# Designing a minibinder against ATP phosphoribosyltransferase

The target was a bacterial ATP phosphoribosyltransferase, the enzyme that begins histidine biosynthesis, and the binder was a miniprotein of 72 residues.

Target sequence: MKKNLSIALPTGRLLKKIVELLKEKGILEEDYEKLSKSRKLIFERNGFRLILAKPFDIPIYVSRRAADLGIAGNDVIWERKEDVYEIADLGIGKCELVLAAPADKGLSFEKELLWGKKLGTKYPKIAEDFLNYQGIQMDIVKLYGSVEIAPLVNLVDVILDLKETGRTLKENNLVIIKTIAQVSARLIVNPVCYKNRTNEILEIASLLEGSETN

Starting binder sequence: EDDEEEEQLEKVAERFEYIAKKWLKRFKEGIDSFGDYIEAIRLKKFFLEFLEAAGEVSDEFLILLEEFREFI

## The site

Two binder helices met the target. Helix 1 lay along the target's T198, N199 and L202, reaching E209. Helix 2 ran from a largely hydrophobic patch formed by the target's I126, F130, Y133 and I180, past W78, to a stretch containing D83, Y85 and E86.

All structures here were computed, and every effect on binding was judged from a model's score for the interface rather than measured. Changes are always to the binder, and each variant was made from, and compared with, the best design so far.

## F46Y and E49A

The binder's F46 rested against the target's Y85. Its E49 hydrogen-bonded to that tyrosine but sat near the like-charged D83.

Predicted affinity fell. The model could not place this variant reliably, so its contacts were unknown. Alanine cannot make the hydrogen bond, and tyrosine adds a hydroxyl that needs room and a partner; either may have mattered.

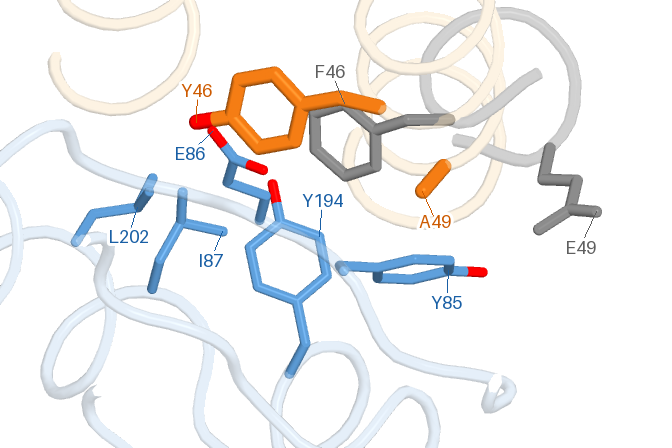
F46Y and E49A near the target's Y85, E86 and I87, with old side chains in gray, new ones in orange and target residues in blue. The close-ups each come from a single predicted structure, whose polar contacts are dashed; the discussion ignores those that don't recur across predictions.

## G35A and R42I

The binder's G35 made a backbone-to-backbone hydrogen bond with the target's I180, while R42 lay against the target's W78 and formed a salt bridge with E86.

This variant was predicted to bind worse, and no dependable pose emerged. A methyl group at position 35 could obstruct the close approach of the backbones, while branched isoleucine lacks arginine's reach over W78.

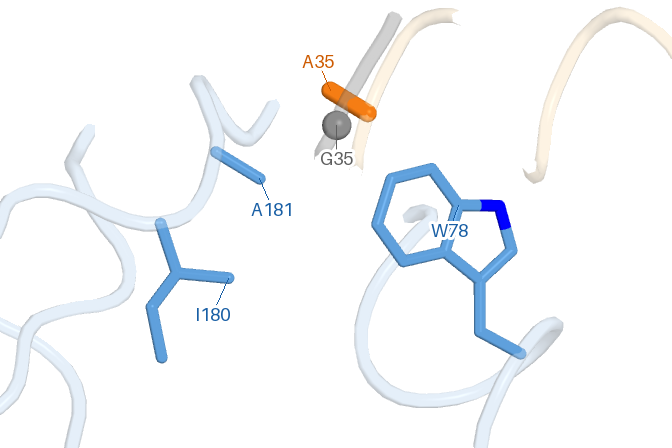
G35A beside the target's W78, I180 and A181.

## F34G and R42K

The binder's F34 nestled among the target's I126, D129, F130, Y133 and I180. R42 still bridged the target's W78 and E86.

Predicted affinity was far lower, with the binder's position left uncertain. Lysine preserves the charge, whereas glycine removes the whole ring and tends to destabilize helices. An emptied hydrophobic patch was thus the likelier cause, although the changes were not separated.

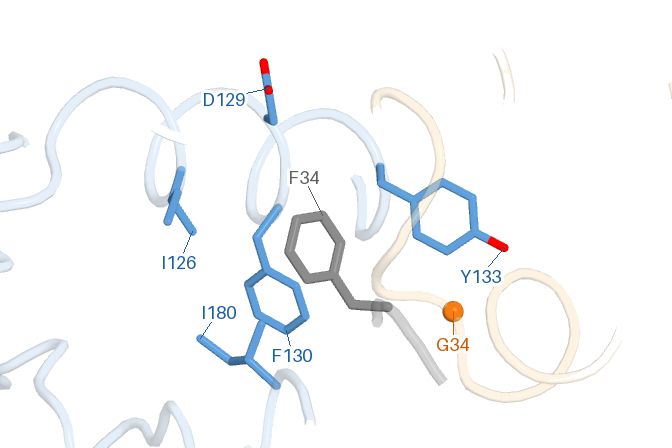
F34G among the target's I126, D129, F130, Y133 and I180.

## Q8E and R15H

On binder helix 1, Q8 touched the target's N199 and R15 leaned on its L202.

Predicted binding was essentially unchanged, and neither change was kept. E8 only grazed the target's K195, N196 and T198. H15 retained L202 and added I87, while the binder's V12 reached the target's Y194. Small gains and losses may have cancelled.

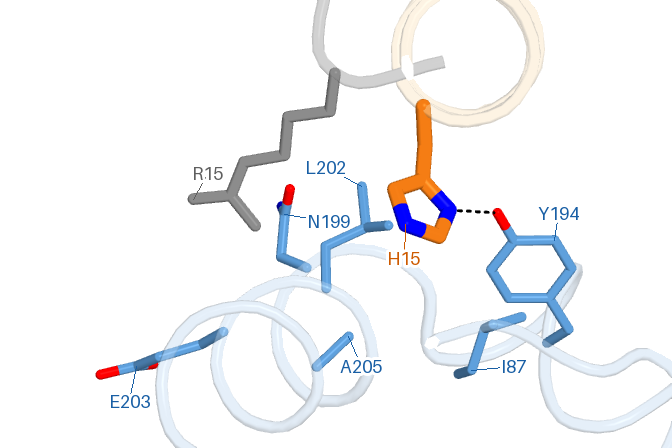
R15H with the target's I87, Y194 and L202 among the residues nearby.

## R15E and F34L

These changes reversed the charge of the binder residue beside the target's L202 and put leucine in place of the ring lying among the target's I126, F130, Y133 and I180.

By the score, the variant was far inferior. It had no trustworthy pose. Leucine is hydrophobic but may not fill the space of a flat ring, and glutamate at position 15 could have been repelled by the target's nearby E209.

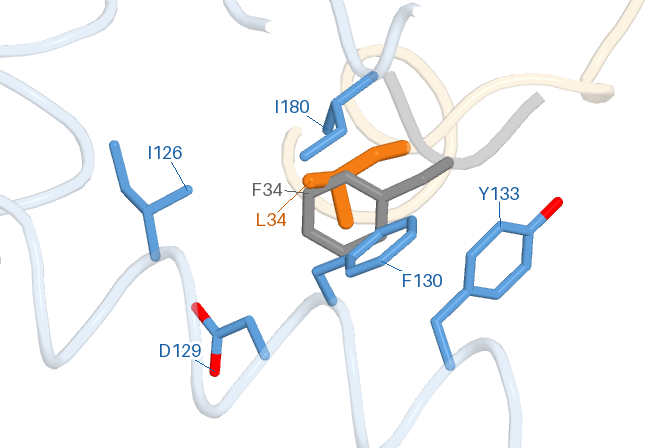
F34L at the target's I126, D129, F130, Y133 and I180.

## I19A and F34M

The binder's I19 made only glancing contact with the target's I87, while F34 occupied the patch around the target's F130.

Predicted affinity fell sharply, and again the model settled on no clear arrangement. Flexible methionine may be a poor substitute for a rigid ring. Glycine, leucine and methionine at position 34 had all accompanied large losses, suggesting a need for phenylalanine's shape, though each came with a second change.

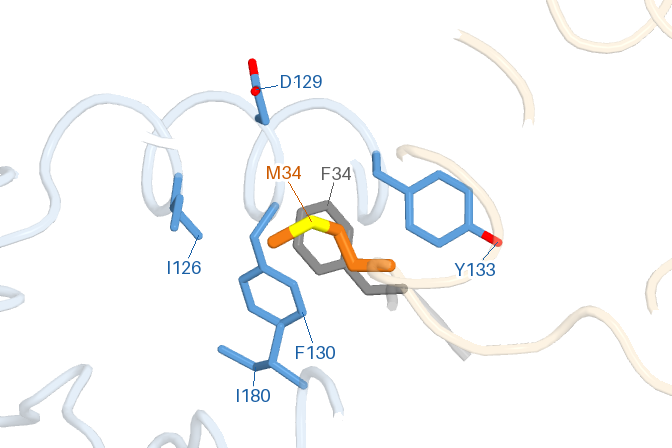
F34M surrounded by the target's I126, D129, F130, Y133 and I180.

## V12R and I38M

The binder's V12 touched the target's T198 and L202, and its I38 sat against the target's W78.

Predicted binding improved, and both changes were carried forward. R12 stretched along the target's Y194, K195 and T198, hydrogen-bonding to the K195 backbone and to T198. M38 kept W78 and also reached D129. Elsewhere, the binder's Q8 and K11 gained hydrogen bonds to the target's T198 backbone and N199, respectively.

Arginine's long stem and hydrogen-bonding tip plausibly suited this partly polar surface, but methionine's extra reach may also have contributed.

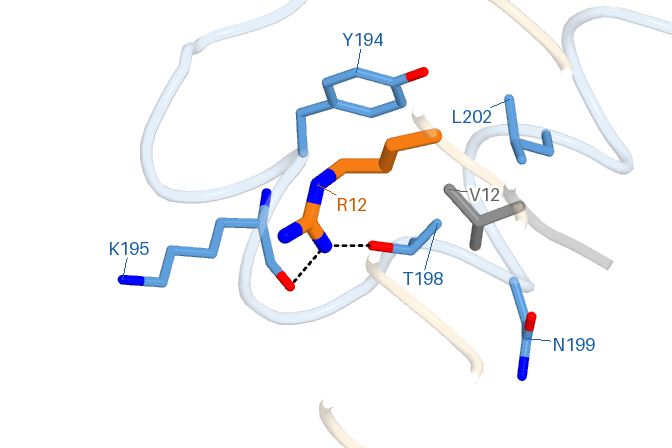
V12R alongside the target's Y194, K195, T198, N199 and L202.

## Y37M and F46W

The binder's Y37 lay against the target's Y133, and F46 now contacted the target's V84 and Y85.

The pair lowered predicted affinity. M37 still touched Y133, while W46 met E86 and I87 instead. The binder's K22 gained a salt bridge to the target's E212, but Q8, K11 and R12 each lost a hydrogen bond. The bulky tryptophan may have disturbed the seating of helix 1, or methionine may have matched Y133 less well than a ring.

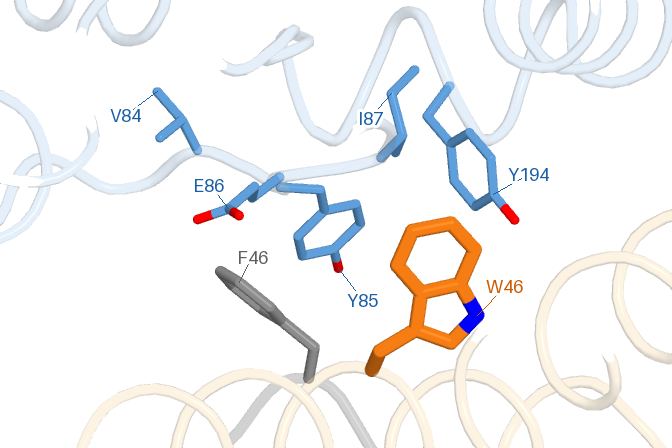
F46W near the target's V84, Y85, E86, I87 and Y194.

## Q8L and E49R

The binder's Q8 touched the target's T198 and hydrogen-bonded to its backbone. E49 contacted and hydrogen-bonded to the target's Y85, still close to the negative D83.

Predicted affinity rose, making this the best design so far. L8 kept a nonpolar contact with T198. R49 lay against the target's D83, Y85 and P191 and formed a salt bridge with D83. The binder's R12 also gained a backbone hydrogen bond with the target's Y194, and its F16 settled against Y85 and Y194.

Turning repulsion into attraction at D83 was an appealing explanation, although leucine's share remained unknown.

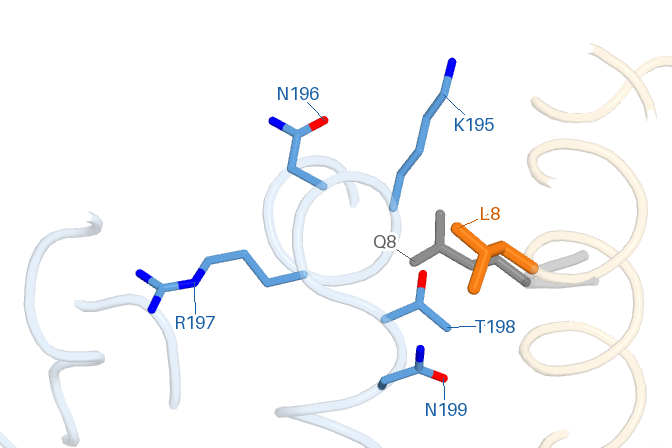
Q8L beside the target's K195, T198 and N199.

## R15Q and Y37W

By now the binder's R15 touched the target's L202, hydrogen-bonded to the I87 backbone and formed a salt bridge with E209. Y37 remained against the target's Y133.

The variant was predicted to bind much worse. The binder shifted: W37 kept Y133, but Q15 touched only L202 and E203. The binder's K11 and R12 found new partners in the target's E203 and N199, while L8 left T198. Shorter, neutral glutamine could not reproduce arginine's links, which may have let helix 1 slide.

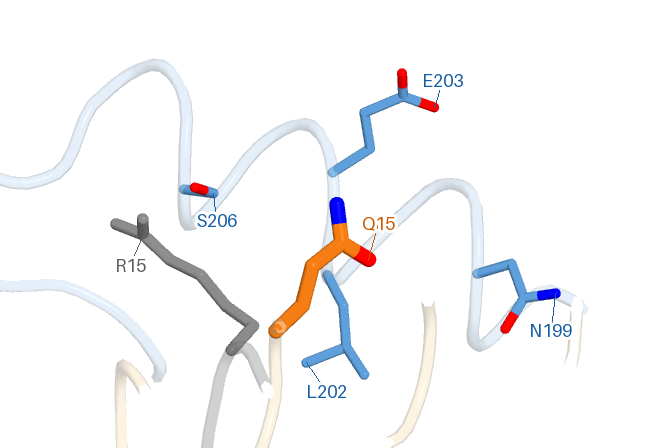
R15Q near the target's N199, L202, E203 and S206, with the two binders superimposed.

## I19L and Y37P

The binder's I19 had come to rest against the target's I87, and Y37 contacted the target's Y133.

Predicted binding was greatly reduced, and the complex could not be modelled with confidence. Proline lacks the backbone NH that a helix needs, so it probably distorted helix 2 close to F34 and G35. The milder leucine change could not be judged separately.

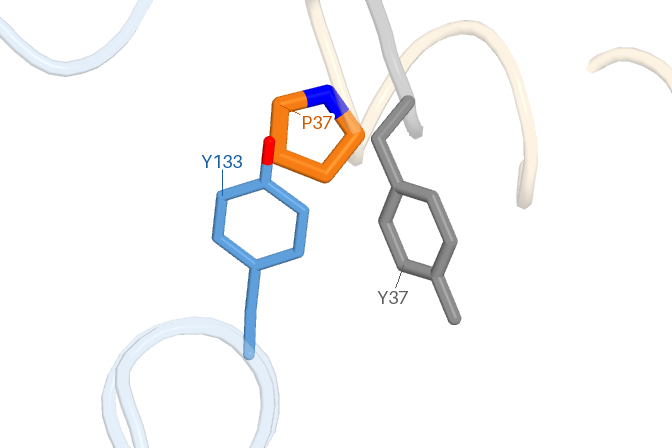
Y37P next to the target's Y133, shown in superposition.

## Y37W and F46S

The binder's Y37 leaned on the target's Y133, while F46 lay over the target's Y85 and E86.

This combination was superior by the score, and both changes were kept. W37 maintained the Y133 contact, and S46 only brushed Y85. The binder's F50 gained a backbone hydrogen bond with Y85. Its R42 lost the salt bridge to E86 but also moved away from the target's like-charged R186.

A small residue at position 46 may have let helix 2 settle closer, while tryptophan offered Y133 a broader face. Since W37 was acceptable here, the earlier loss with R15Q and Y37W pointed more toward the glutamine.

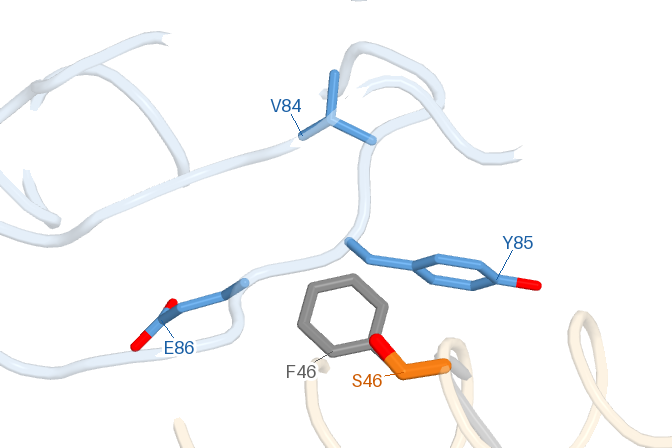
F46S by the target's V84, Y85 and E86.

## A40L and E52G

Neither A40 nor E52, both on binder helix 2, made consistent contact with the target.

Predicted affinity dropped steeply. The new residues also stayed off the target, yet the binder's F50 lost both its contact and its hydrogen bond with the target's Y85. The effect was presumably indirect: glycine could loosen the helix, and leucine could crowd the binder's own packing.

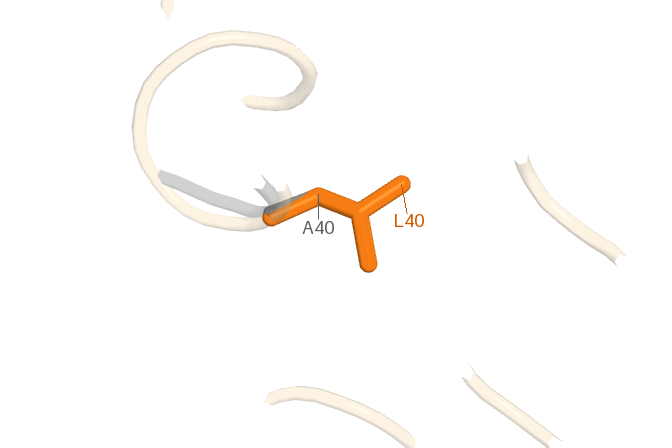
A40L, with no target residue close enough to be drawn.

## F16L and S46N

The binder's F16 contacted the target's Y85 and Y194, and S46 lay at the fringe of Y85.

The score rated this variant far inferior. L16 touched the target's L202 instead, N46 pressed against Y85, and the binder's F50 and A53 met Y194. On helix 1, L8 left T198, and K11 and R12 lost hydrogen bonds to N199 and Y194. Removing the ring between the tyrosines, or enlarging residue 46, may have rearranged the interface.

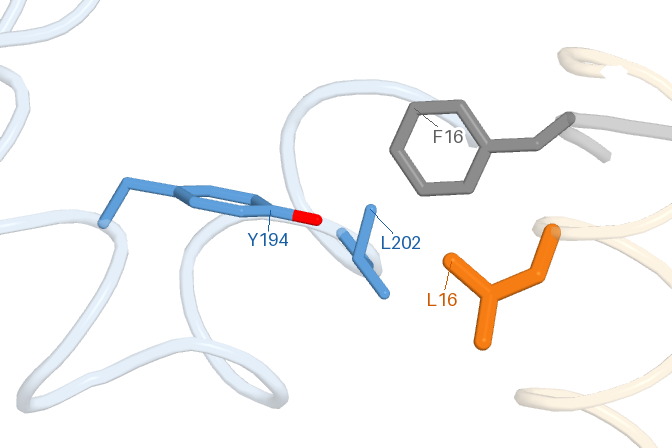
F16L near the target's Y194 and L202, with the two binders superimposed.

## D3E and E39D

The binder's D3 had no lasting target contact. E39 rested on the target's W78 and formed a salt bridge with R186, close to the like-charged E86.

Although both charges were preserved, predicted affinity was much lower. E3 remained off the target, and D39 kept the salt bridge but lost W78. The binder shifted, gaining some contacts but losing those of L8 with T198 and K11 with N199. Aspartate may have been too short to serve both W78 and R186, and it also favors helices less than glutamate does.

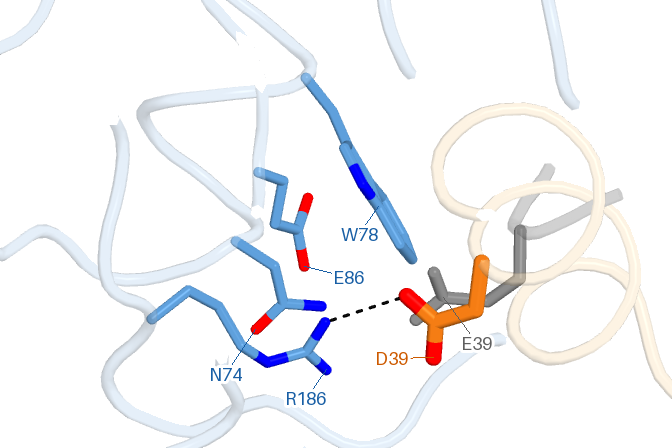
E39D among the target's N74, W78, E86 and R186.

## The final design

The best design overall carried Q8L, V12R, Y37W, I38M, F46S and E49R. It was predicted to bind far better than the starting design, with a confidently modelled interface.

Final binder sequence: EDDEEEELLEKRAERFEYIAKKWLKRFKEGIDSFGDWMEAIRLKKSFLRFLEAAGEVSDEFLILLEEFREFI

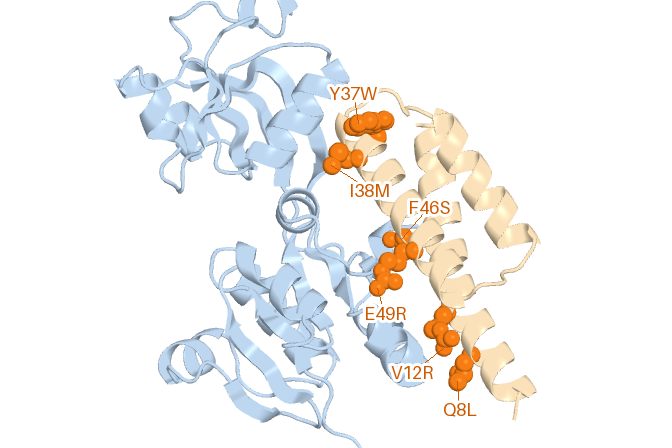
The final complex, with the target in pale blue, the binder in pale orange and the changed side chains as orange spheres.

## What this target wants from a binder

Because changes came in pairs, preferences at single positions are inferences.

On binder helix 2, the predictions favored phenylalanine at 34 in the target's hydrophobic patch, glycine at 35 against the I180 backbone, and a large aromatic at 37 beside Y133. Around the target's W78 they favored long side chains: methionine at 38, glutamate at 39, which also reached R186, and arginine at 42. Near the target's Y85 they favored a small residue at 46, leaving room for the binder's F50, and a positive one at 49 facing D83.

On helix 1, they favored leucine at 8 against the target's T198, arginine at 12 along Y194, K195 and T198, and phenylalanine at 16 between Y85 and Y194. Arginine at 15 linked I87 and E209 in the later models, although histidine had been tolerated early on.

The predictions argued against replacing the binder's F34 or F16 with nonaromatic residues, shortening E39, putting bulk at 46 or an acid at 15, and introducing proline or glycine into helix 2, even away from the target.